Researcher: The target is photosystem II extrinsic protein V from Cyanothece sp., and the site combines helical residues with several loops. The binder is a nanobody, with each chain numbered sequentially rather than by an antibody scheme.

The target sequence: AQLDATTRTVALNDQGKNITLSRRQVEDGQRLFNEACASCHAGGITKTNPSLDLSPETLALATPRRDSVAGLVDYMKDPTTYDGEDSIAEIHPSIKSADIYPKMRNLSEQDLTAIAGYILVQPKVQGEKWGGGKIYF

The starting nanobody: EVQLVESGGGLVQPGGSLTLSCAASGFTSPPDLMAWYRQAPGKKRELVAYISSGGSAIYMKSVKGRFTISRDNAKNSVYLQMNSLRAEDTAVYYCAAFLIEDGDLYWGQGTLVTVSS

The predicted pose of the binder on its target:
């Protein structure tokens, strides 16, 4: 898939609204993702817990849902367990825990939106190659 | 070189208890996180519990209330107290350590826990 406007259109929230990200937002998201996230999440995997990757199916089944810009931005501000019951900011990099995770420092709302956009665009570009296990079915 | 060595596995009856230990060596500074994972026969390895260097612990839902993770930073050791054991807890248990900024993940060789009557 090419990076056209349809590909750059992703869910804004879990209320049915979409957003079309600019090419610049996706490019900024890639850079920021590589700097702050890729050590554990390169290719959409989760090195520390492969069963909870960044594939759209995995993100959609989280509580709250994380398959939108708003859901991922909320996660990067204050991450939770998959069922939403507990904060995990002390064990996952975030804005809330930026004092102990320096790569999260100074990330603006625009930066978090760009990272979320990049994550949501990747399955549309790479298909099943984004994420930890579906490539090999 | 980094080494993680688990101990404490064995055979236990349902409802019983075991304590697993993991000693880490070779780190130049204490790991950011230590954790226990398990892998049952024919299944993927799954997270059981994490603990931060500050002592904050997170548990998978199936073990919450039955298992307790703890950590001794001076010894670079992590422990898993397993109570009210069930047959489905049967697995090889692996200790892990994380250096989050670098993305470095280190594993032990595993210790077998068998819960059977």
């Amino acid at each position: 898939a090419q990076l056209d406007a349809t590909t750059r259109t992703v869910a804004l929230n879990d209320q049915g609204k979409n957003i079309t990200l600019s090419r610049r937002q996706v490019e900024d998201g890639q850079r920021l993702f590589n700097e702050a996230c890729a050590s554990c999440h390169a290719g959409g995997i989760t090195k520390t817990n492969p069963s909870l990757d960044l594939s759209p199916e995995t993100l959609a089944l989280a509580t709250p849902r994380r398959d939108s810009v708003a859901g991922l931005v909320d996660y990067m501000k204050d991450p939770t367990t998959y069922d939403g019951e507990d904060s995990i900011a002390e064990i996952h990099p975030s804005i809330k825990s930026a004092d102990i995770y320096p790569k999260m420092r100074n990330l603006s709302e625009q930066d978090l939106t760009a990272i979320a956009g990049y994550i949501l665009v990747q399955p549309k570009v790479q298909g099943e190659k984004w994420g930890g296990g579906k490539i090999y079915f | 070189e980094v080494q993680l060595v688990e101990s404490g596995g064995g055979l236990v009856q349902p409802g019983g208890s075991l304590t697993l230990s993991c000693a880490a060596s070779g780190f130049t500074s204490p790991p950011d996180l230590m954790a226990w994972y398990r892998q049952a026969p024919g299944k993927k390895r799954e997270l059981v519990a994490y603990i931060s260097s500050g002592g904050s612990a997170i548990y998978m839902k199936s073990v919450k209330g039955r298992f307790t993770i703890s950590r001794d930073n001076a010894k670079n050791s992590v422990y898993l107290q397993m109570n009210s054991l069930r047959a489905e807890d049967t697995a090889v248990y692996y200790c892990a350590a994380f250096l989050i900024e670098d993305g470095d993940l280190y594993w032990g060789q595993g210790t077998l826990v068998t819960v059977s009557s």

How do they meet?

Modeller: All structures and binding effects here are computed predictions, not measurements. The nanobody's Leu33, Tyr50 and Ile58 gather around target Ile91, while its Tyr37, Tyr50 and Phe98 meet target Thr48. CDR3 also reaches target Lys47, Pro93, Tyr101 and Lys103.

Researcher: The first round is S56F, in CDR2. What happens?

Modeller: Predicted stability is about the same, so the starting design remains the incumbent, our best so far. Serine hydrogen-bonds to target Glu90, whereas phenylalanine only rests against it and target Ser87. The added packing may offset the lost bond.

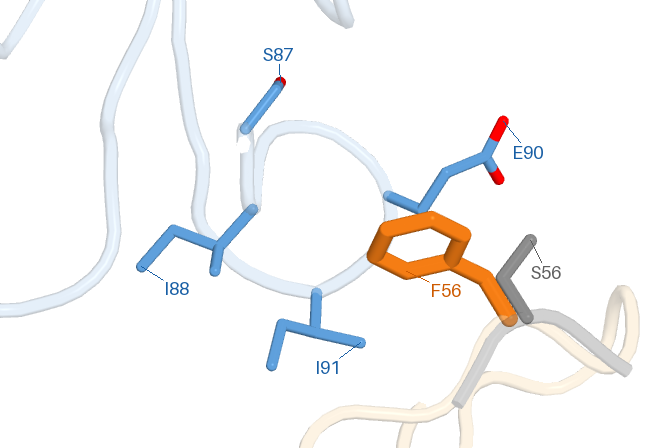
S56F near target Ser87 and Glu90, with the old side chain gray, the new one orange and target residues blue. The close-ups each come from a single predicted structure, whose polar contacts are dashed; only those that persist from model to model count as bonds in the text.

Researcher: What about L99H, in CDR3?

Modeller: It is predicted to stabilize the complex and joins the incumbent. Neither leucine nor histidine keeps a steady hold on the target, so contacts don't explain the gain. An effect on the loop's shape is one possibility.

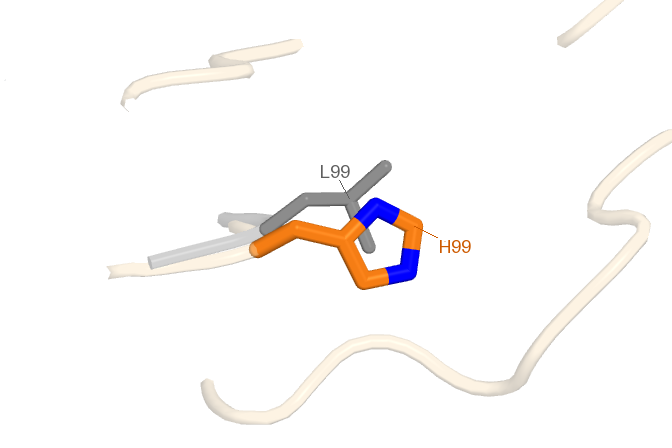
L99H, with no target residue close enough to be drawn.

Researcher: And I100L, next door?

Modeller: This mutation is predicted to destabilize the complex. Isoleucine lies against target Pro93 and Tyr101. Leucine keeps the tyrosine and gains a backbone hydrogen bond to target Ser39, but loses the proline, while binder Glu101 loses a bond to target Lys103. Where the side chain branches seems to matter.

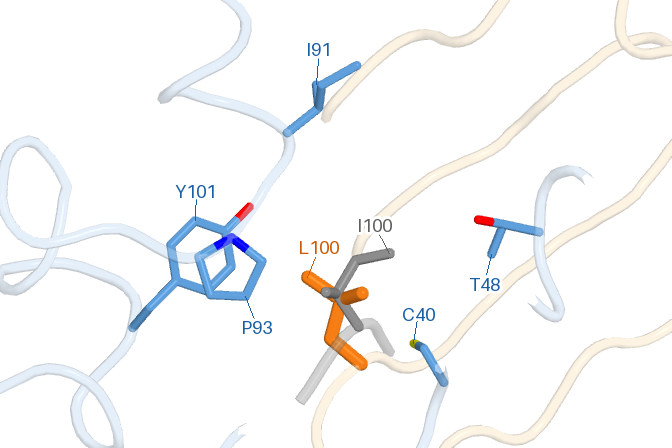
I100L beside target Pro93 and Tyr101.

Researcher: How does D102N, also in CDR3, fare?

Modeller: A slight destabilization is predicted. Both aspartate and its neutral counterpart merely graze target Ser39. The cost may be indirect, since binder Ile58 leaves target Ile91 and the backbone of binder Glu101 loses its bond to target Lys103, although other contacts form.

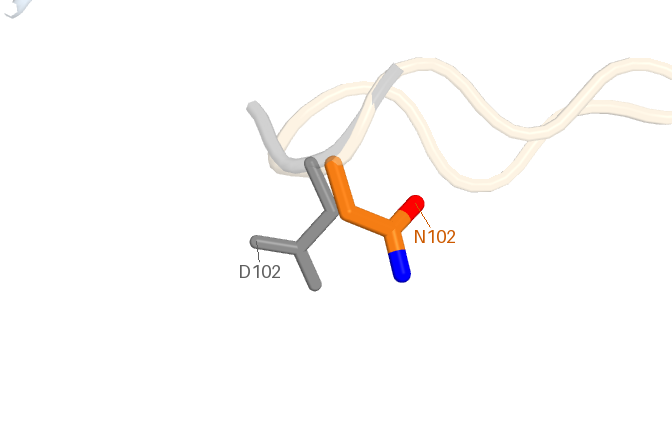
D102N, with no target residue near enough to appear.

Researcher: What does P30L do in CDR1?

Modeller: It leaves predicted stability essentially unchanged, and proline stays. Neither residue has a lasting contact with the target, so leucine's larger hydrophobic side chain apparently has nothing to cover.

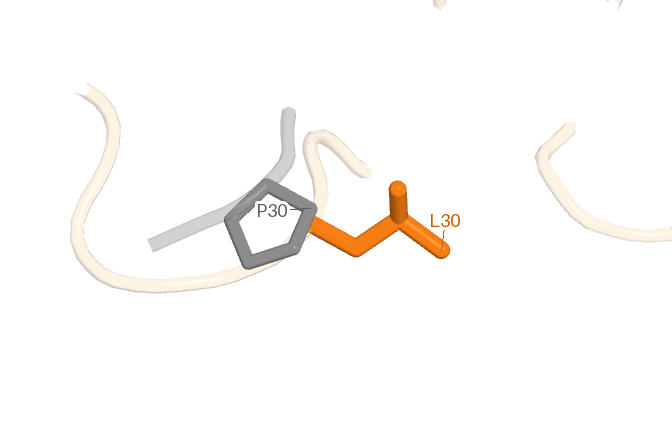
P30L, with no target residue within drawing range.

Researcher: What comes of I100Y?

Modeller: The complex is predicted to be about as stable, so isoleucine stays. Tyrosine keeps target Pro93, trades packing on target Tyr101 for Lys103, and hydrogen-bonds to target Ala36 and Ser39. Binder Glu101, however, loses its hydrogen bonds with target Lys103, which may cancel the gains.

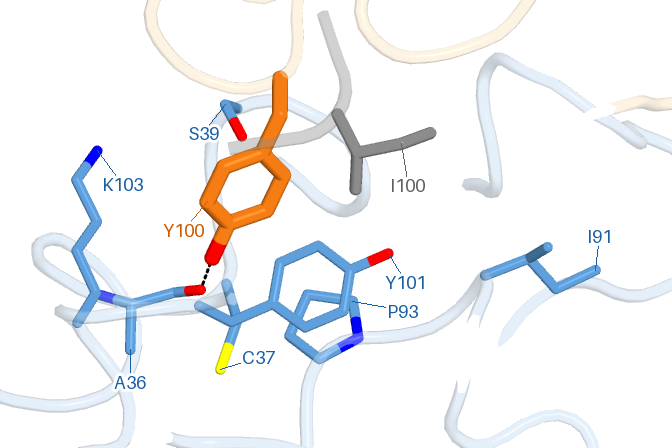
I100Y among target Ala36, Ser39, Pro93, Tyr101 and Lys103.

Researcher: And F98Y, in CDR3?

Modeller: It is predicted to destabilize the complex. The ring still meets target Thr48 and now touches target Lys47 too, so the contacts offer no clear cause. Perhaps the added hydroxyl gives up water without finding a hydrogen-bond partner.

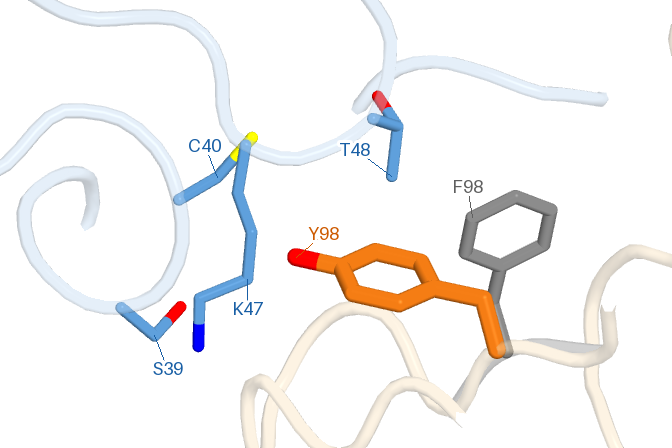
F98Y beside target Lys47 and Thr48.

Researcher: Back in CDR2, what about S52I?

Modeller: Strong destabilization is predicted. Serine only brushes target Glu90 and Ile91, while isoleucine presses against both. Meanwhile, binder Leu33, Ser56 and Ile100 lose their packing against target Ile91, Glu90 and Tyr101, respectively. The branched side chain probably crowds its neighbors out of position.

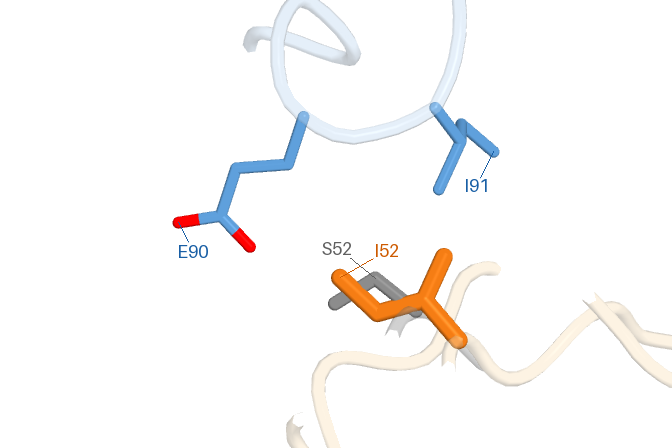
S52I next to target Glu90 and Ile91.

Researcher: How does D102S compare with the incumbent?

Modeller: It is predicted to be roughly neutral and isn't kept. Serine, like aspartate, hardly reaches target Ser39. Taken with the asparagine result, this suggests that the negative charge here contributes little.

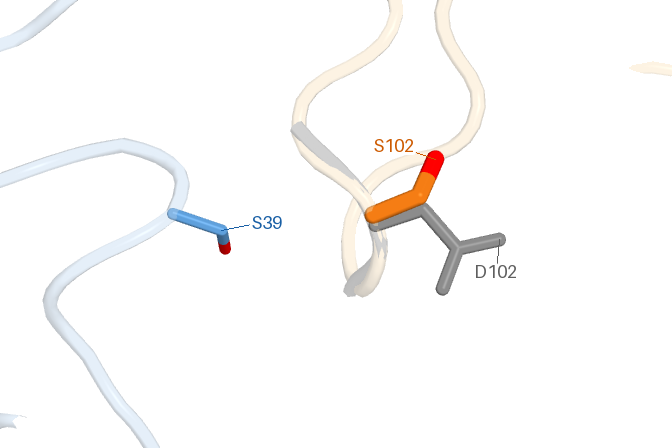
D102S near target Ser39.

Researcher: What happens with E101D, in CDR3?

Modeller: It is predicted to destabilize the complex slightly. Glutamate lies along target Tyr101, Pro102 and Lys103, and hydrogen-bonds to target Ser39 and Lys103. Aspartate retains only packing and one bond with that lysine, probably because it is a carbon shorter.

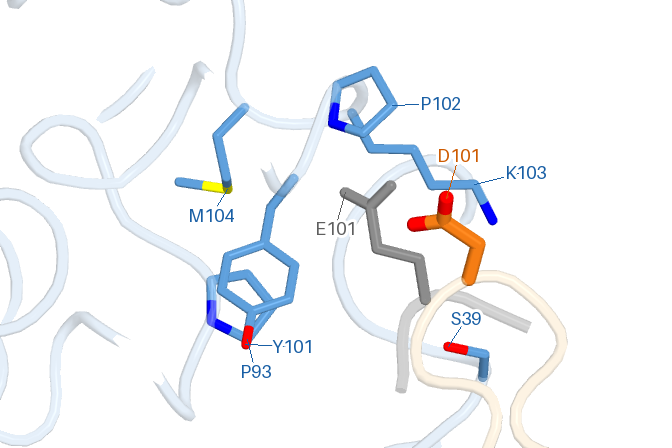
E101D with target Ser39, Tyr101, Pro102 and Lys103.

Researcher: And E101Y?

Modeller: This mutation is predicted to stabilize the complex, making L99H+E101Y the incumbent. The binder's new tyrosine covers target Tyr101, Pro102 and Lys103 without glutamate's hydrogen bonds. A broad ring plausibly suits a surface made of an aromatic ring, a proline and lysine's hydrocarbon stem.

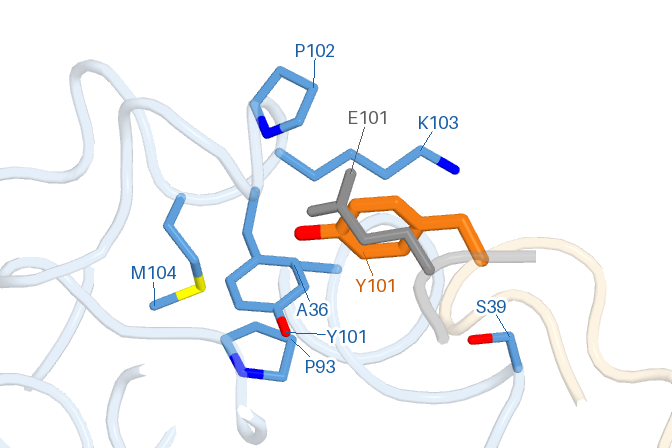
E101Y beside target Tyr101, Pro102 and Lys103.

Researcher: What does I100Y do on this background?

Modeller: Here it is predicted to destabilize the complex. Tyrosine retains isoleucine's contacts and adds target Ala36 and Lys103. But binder Tyr101 stops packing against the target's own Tyr101, and binder Leu47 leaves target Asn49. Adjacent tyrosines may compete for room, which would explain why a previously neutral mutation now carries a cost.

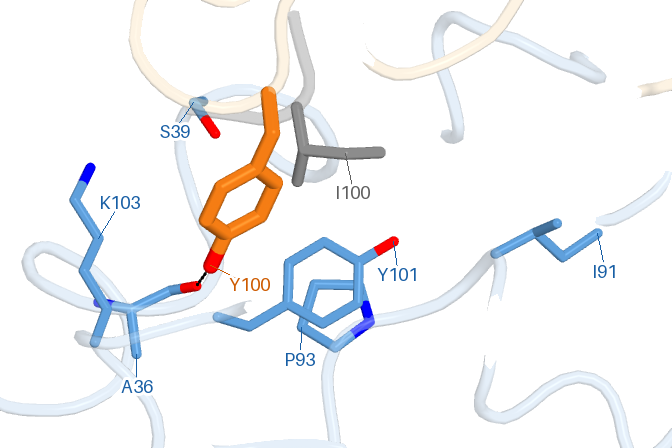
I100Y with target Ala36, Ser39, Pro93, Tyr101 and Lys103.

Researcher: The next round is Y50I, in CDR2. How does it fare?

Modeller: Stabilization is predicted, and the incumbent becomes Y50I+L99H+E101Y. Isoleucine gives up tyrosine's hydrogen bond and packing with target Thr48 but stays against target Ile91. Binder Ser52 now meets target Glu90 and hydrogen-bonds to it, so the smaller hydrophobic side chain may let CDR2 settle closer.

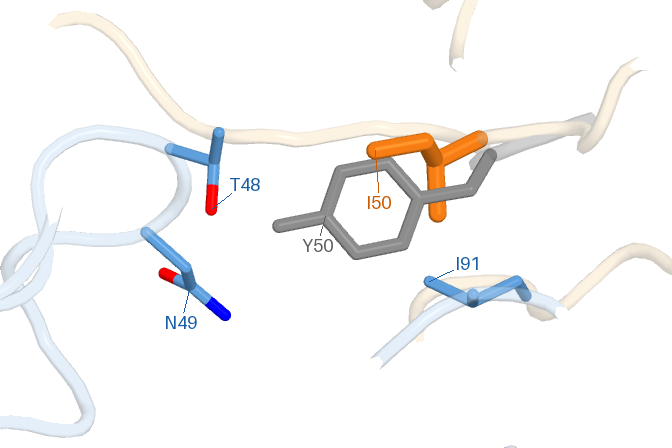
Y50I near target Thr48, Asn49 and Ile91.

Researcher: What about L33A, in CDR1?

Modeller: It is predicted to destabilize the complex greatly. Leucine rests on target Ile91, whereas alanine has no steady contact, and the bond from binder Ser52 to target Glu90 disappears too. New salt bridges from binder Lys61 to target Asp83 and Glu85 apparently cannot replace that hydrophobic cover.

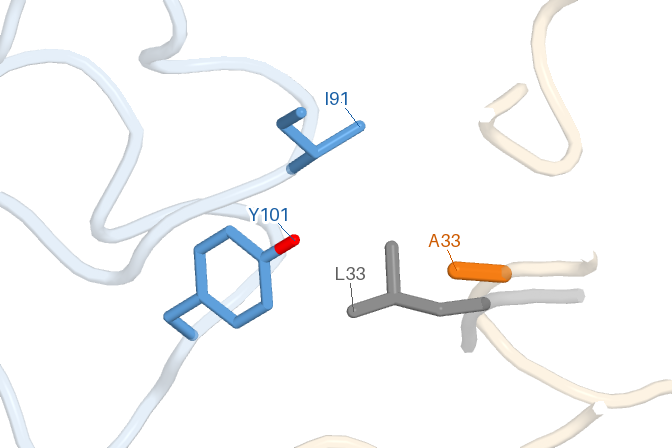
L33A with target Ile91 and Tyr101.

Researcher: And I50G?

Modeller: The prediction is a destabilized complex. Without a side chain, glycine scarcely reaches target Ile91, and binder Ser52 lets go of target Glu90. Position 50 seems to prefer intermediate bulk, less than tyrosine's but enough to pack. Glycine may also loosen the backbone.

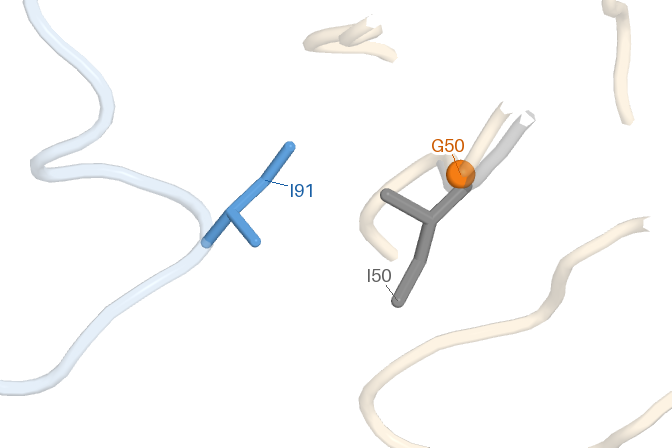
I50G beside target Ile91.

Researcher: What does G103D do in CDR3?

Modeller: It is predicted to destabilize the complex. The backbone hydrogen bond to target Lys47 survives, but aspartate adds no salt bridge, and binder Lys64 loses its own with target Asp86. The local contacts leave the cause unclear, though the loop may need glycine's conformational freedom.

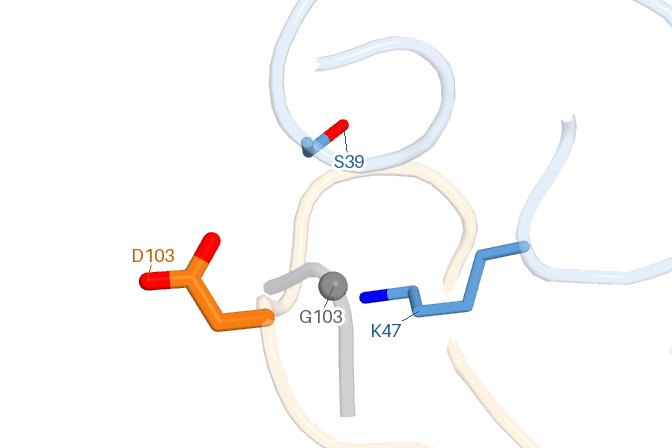
G103D near target Ser39 and Lys47.

Researcher: What about the reversion Y101E?

Modeller: Little change in stability is predicted, so tyrosine stays. Glutamate loses target Pro102 and the bond to target Tyr101, but still lies against target Tyr101 and Lys103, and its backbone bonds to target Ser39 and Lys103. Tyrosine's earlier advantage thus appears to depend on the background, which now includes binder Ile50.

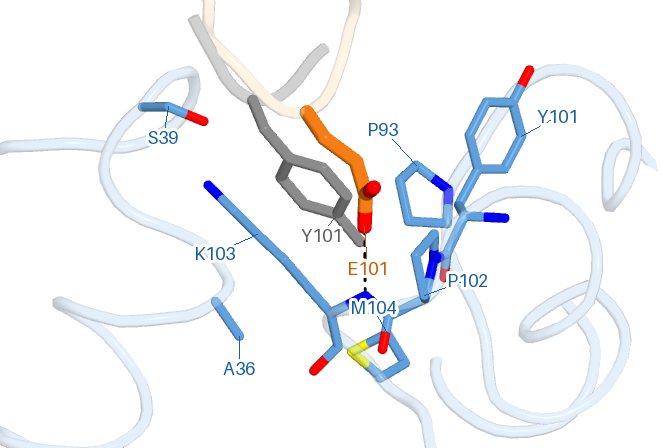
Y101E among target Ser39, Tyr101, Pro102 and Lys103.

Researcher: How does A57V, in CDR2, turn out?

Modeller: Valine is predicted to destabilize the complex. Like alanine, it only skims target Ile91. The binder gains contacts elsewhere and loses none, so the interface doesn't account for the decline.

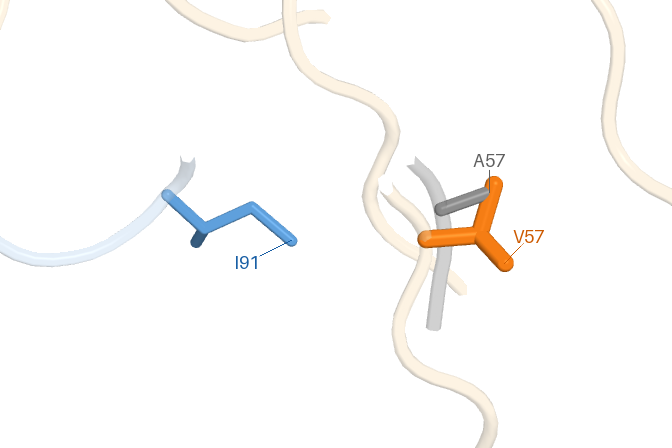
A57V near target Ile91.

Researcher: And A57I?

Modeller: It is predicted to destabilize the complex severely. Contact with target Ile91 remains marginal, while binder Ser52 loses target Glu90 and binder Tyr101 loses its bond to the backbone of target Tyr101. The trend from alanine through valine to isoleucine suggests that branched bulk here distorts CDR2.

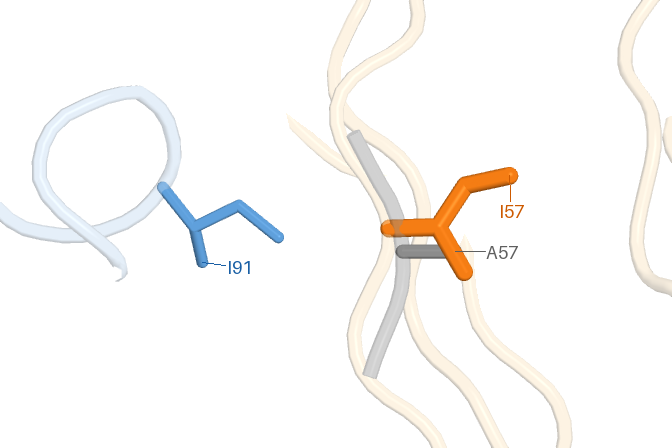
A57I near target Ile91.

Researcher: Which design is best overall?

Modeller: Y50I+L99H+E101Y, which is predicted to form a far more stable complex than the starting nanobody, with a confidently modelled interface.

Its sequence: EVQLVESGGGLVQPGGSLTLSCAASGFTSPPDLMAWYRQAPGKKRELVAIISSGGSAIYMKSVKGRFTISRDNAKNSVYLQMNSLRAEDTAVYYCAAFHIYDGDLYWGQGTLVTVSS

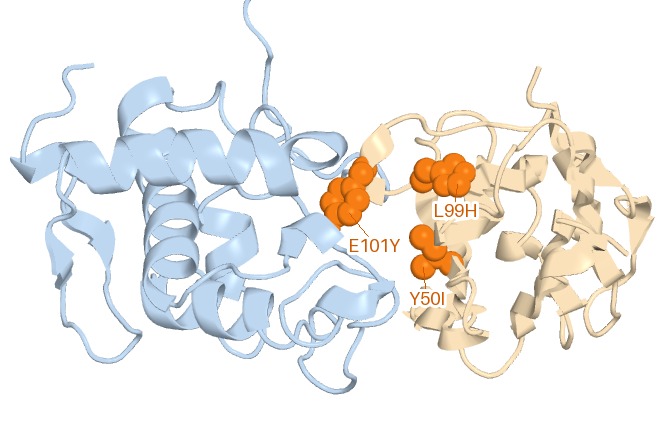
The whole final complex, with the target pale blue, the binder pale orange and the side chains of Y50I+L99H+E101Y as orange spheres.

Researcher: What does this target want from a binder?

Modeller: The predictions favor aliphatic cover for target Ile91, supplied by binder Leu33, Ile50 and Ile58, beside small polar residues at binder positions 52 and 56 that hydrogen-bond to target Glu90. Binder Tyr37 and Phe98 hold target Thr48, binder Leu47 meets target Asn49, and binder Lys64 pairs with target Asp86.

In CDR3, they favor Ile100 against target Pro93 and Tyr101, followed by a residue long enough to lie along target Tyr101 and Lys103, either tyrosine or, in the final background, glutamate. Binder Gly103 offers its backbone to target Lys47, and histidine is preferred to leucine at binder position 99 despite having no steady contact.

On the binder, they argue against stripping the side chains at 33 or 50, adding branched bulk at 52 or 57, or placing tyrosine at 98, leucine at 100, tyrosines at both 100 and 101, or aspartate at 103. Extra contacts alone do not promise better predicted binding, especially when neighboring residues lose theirs.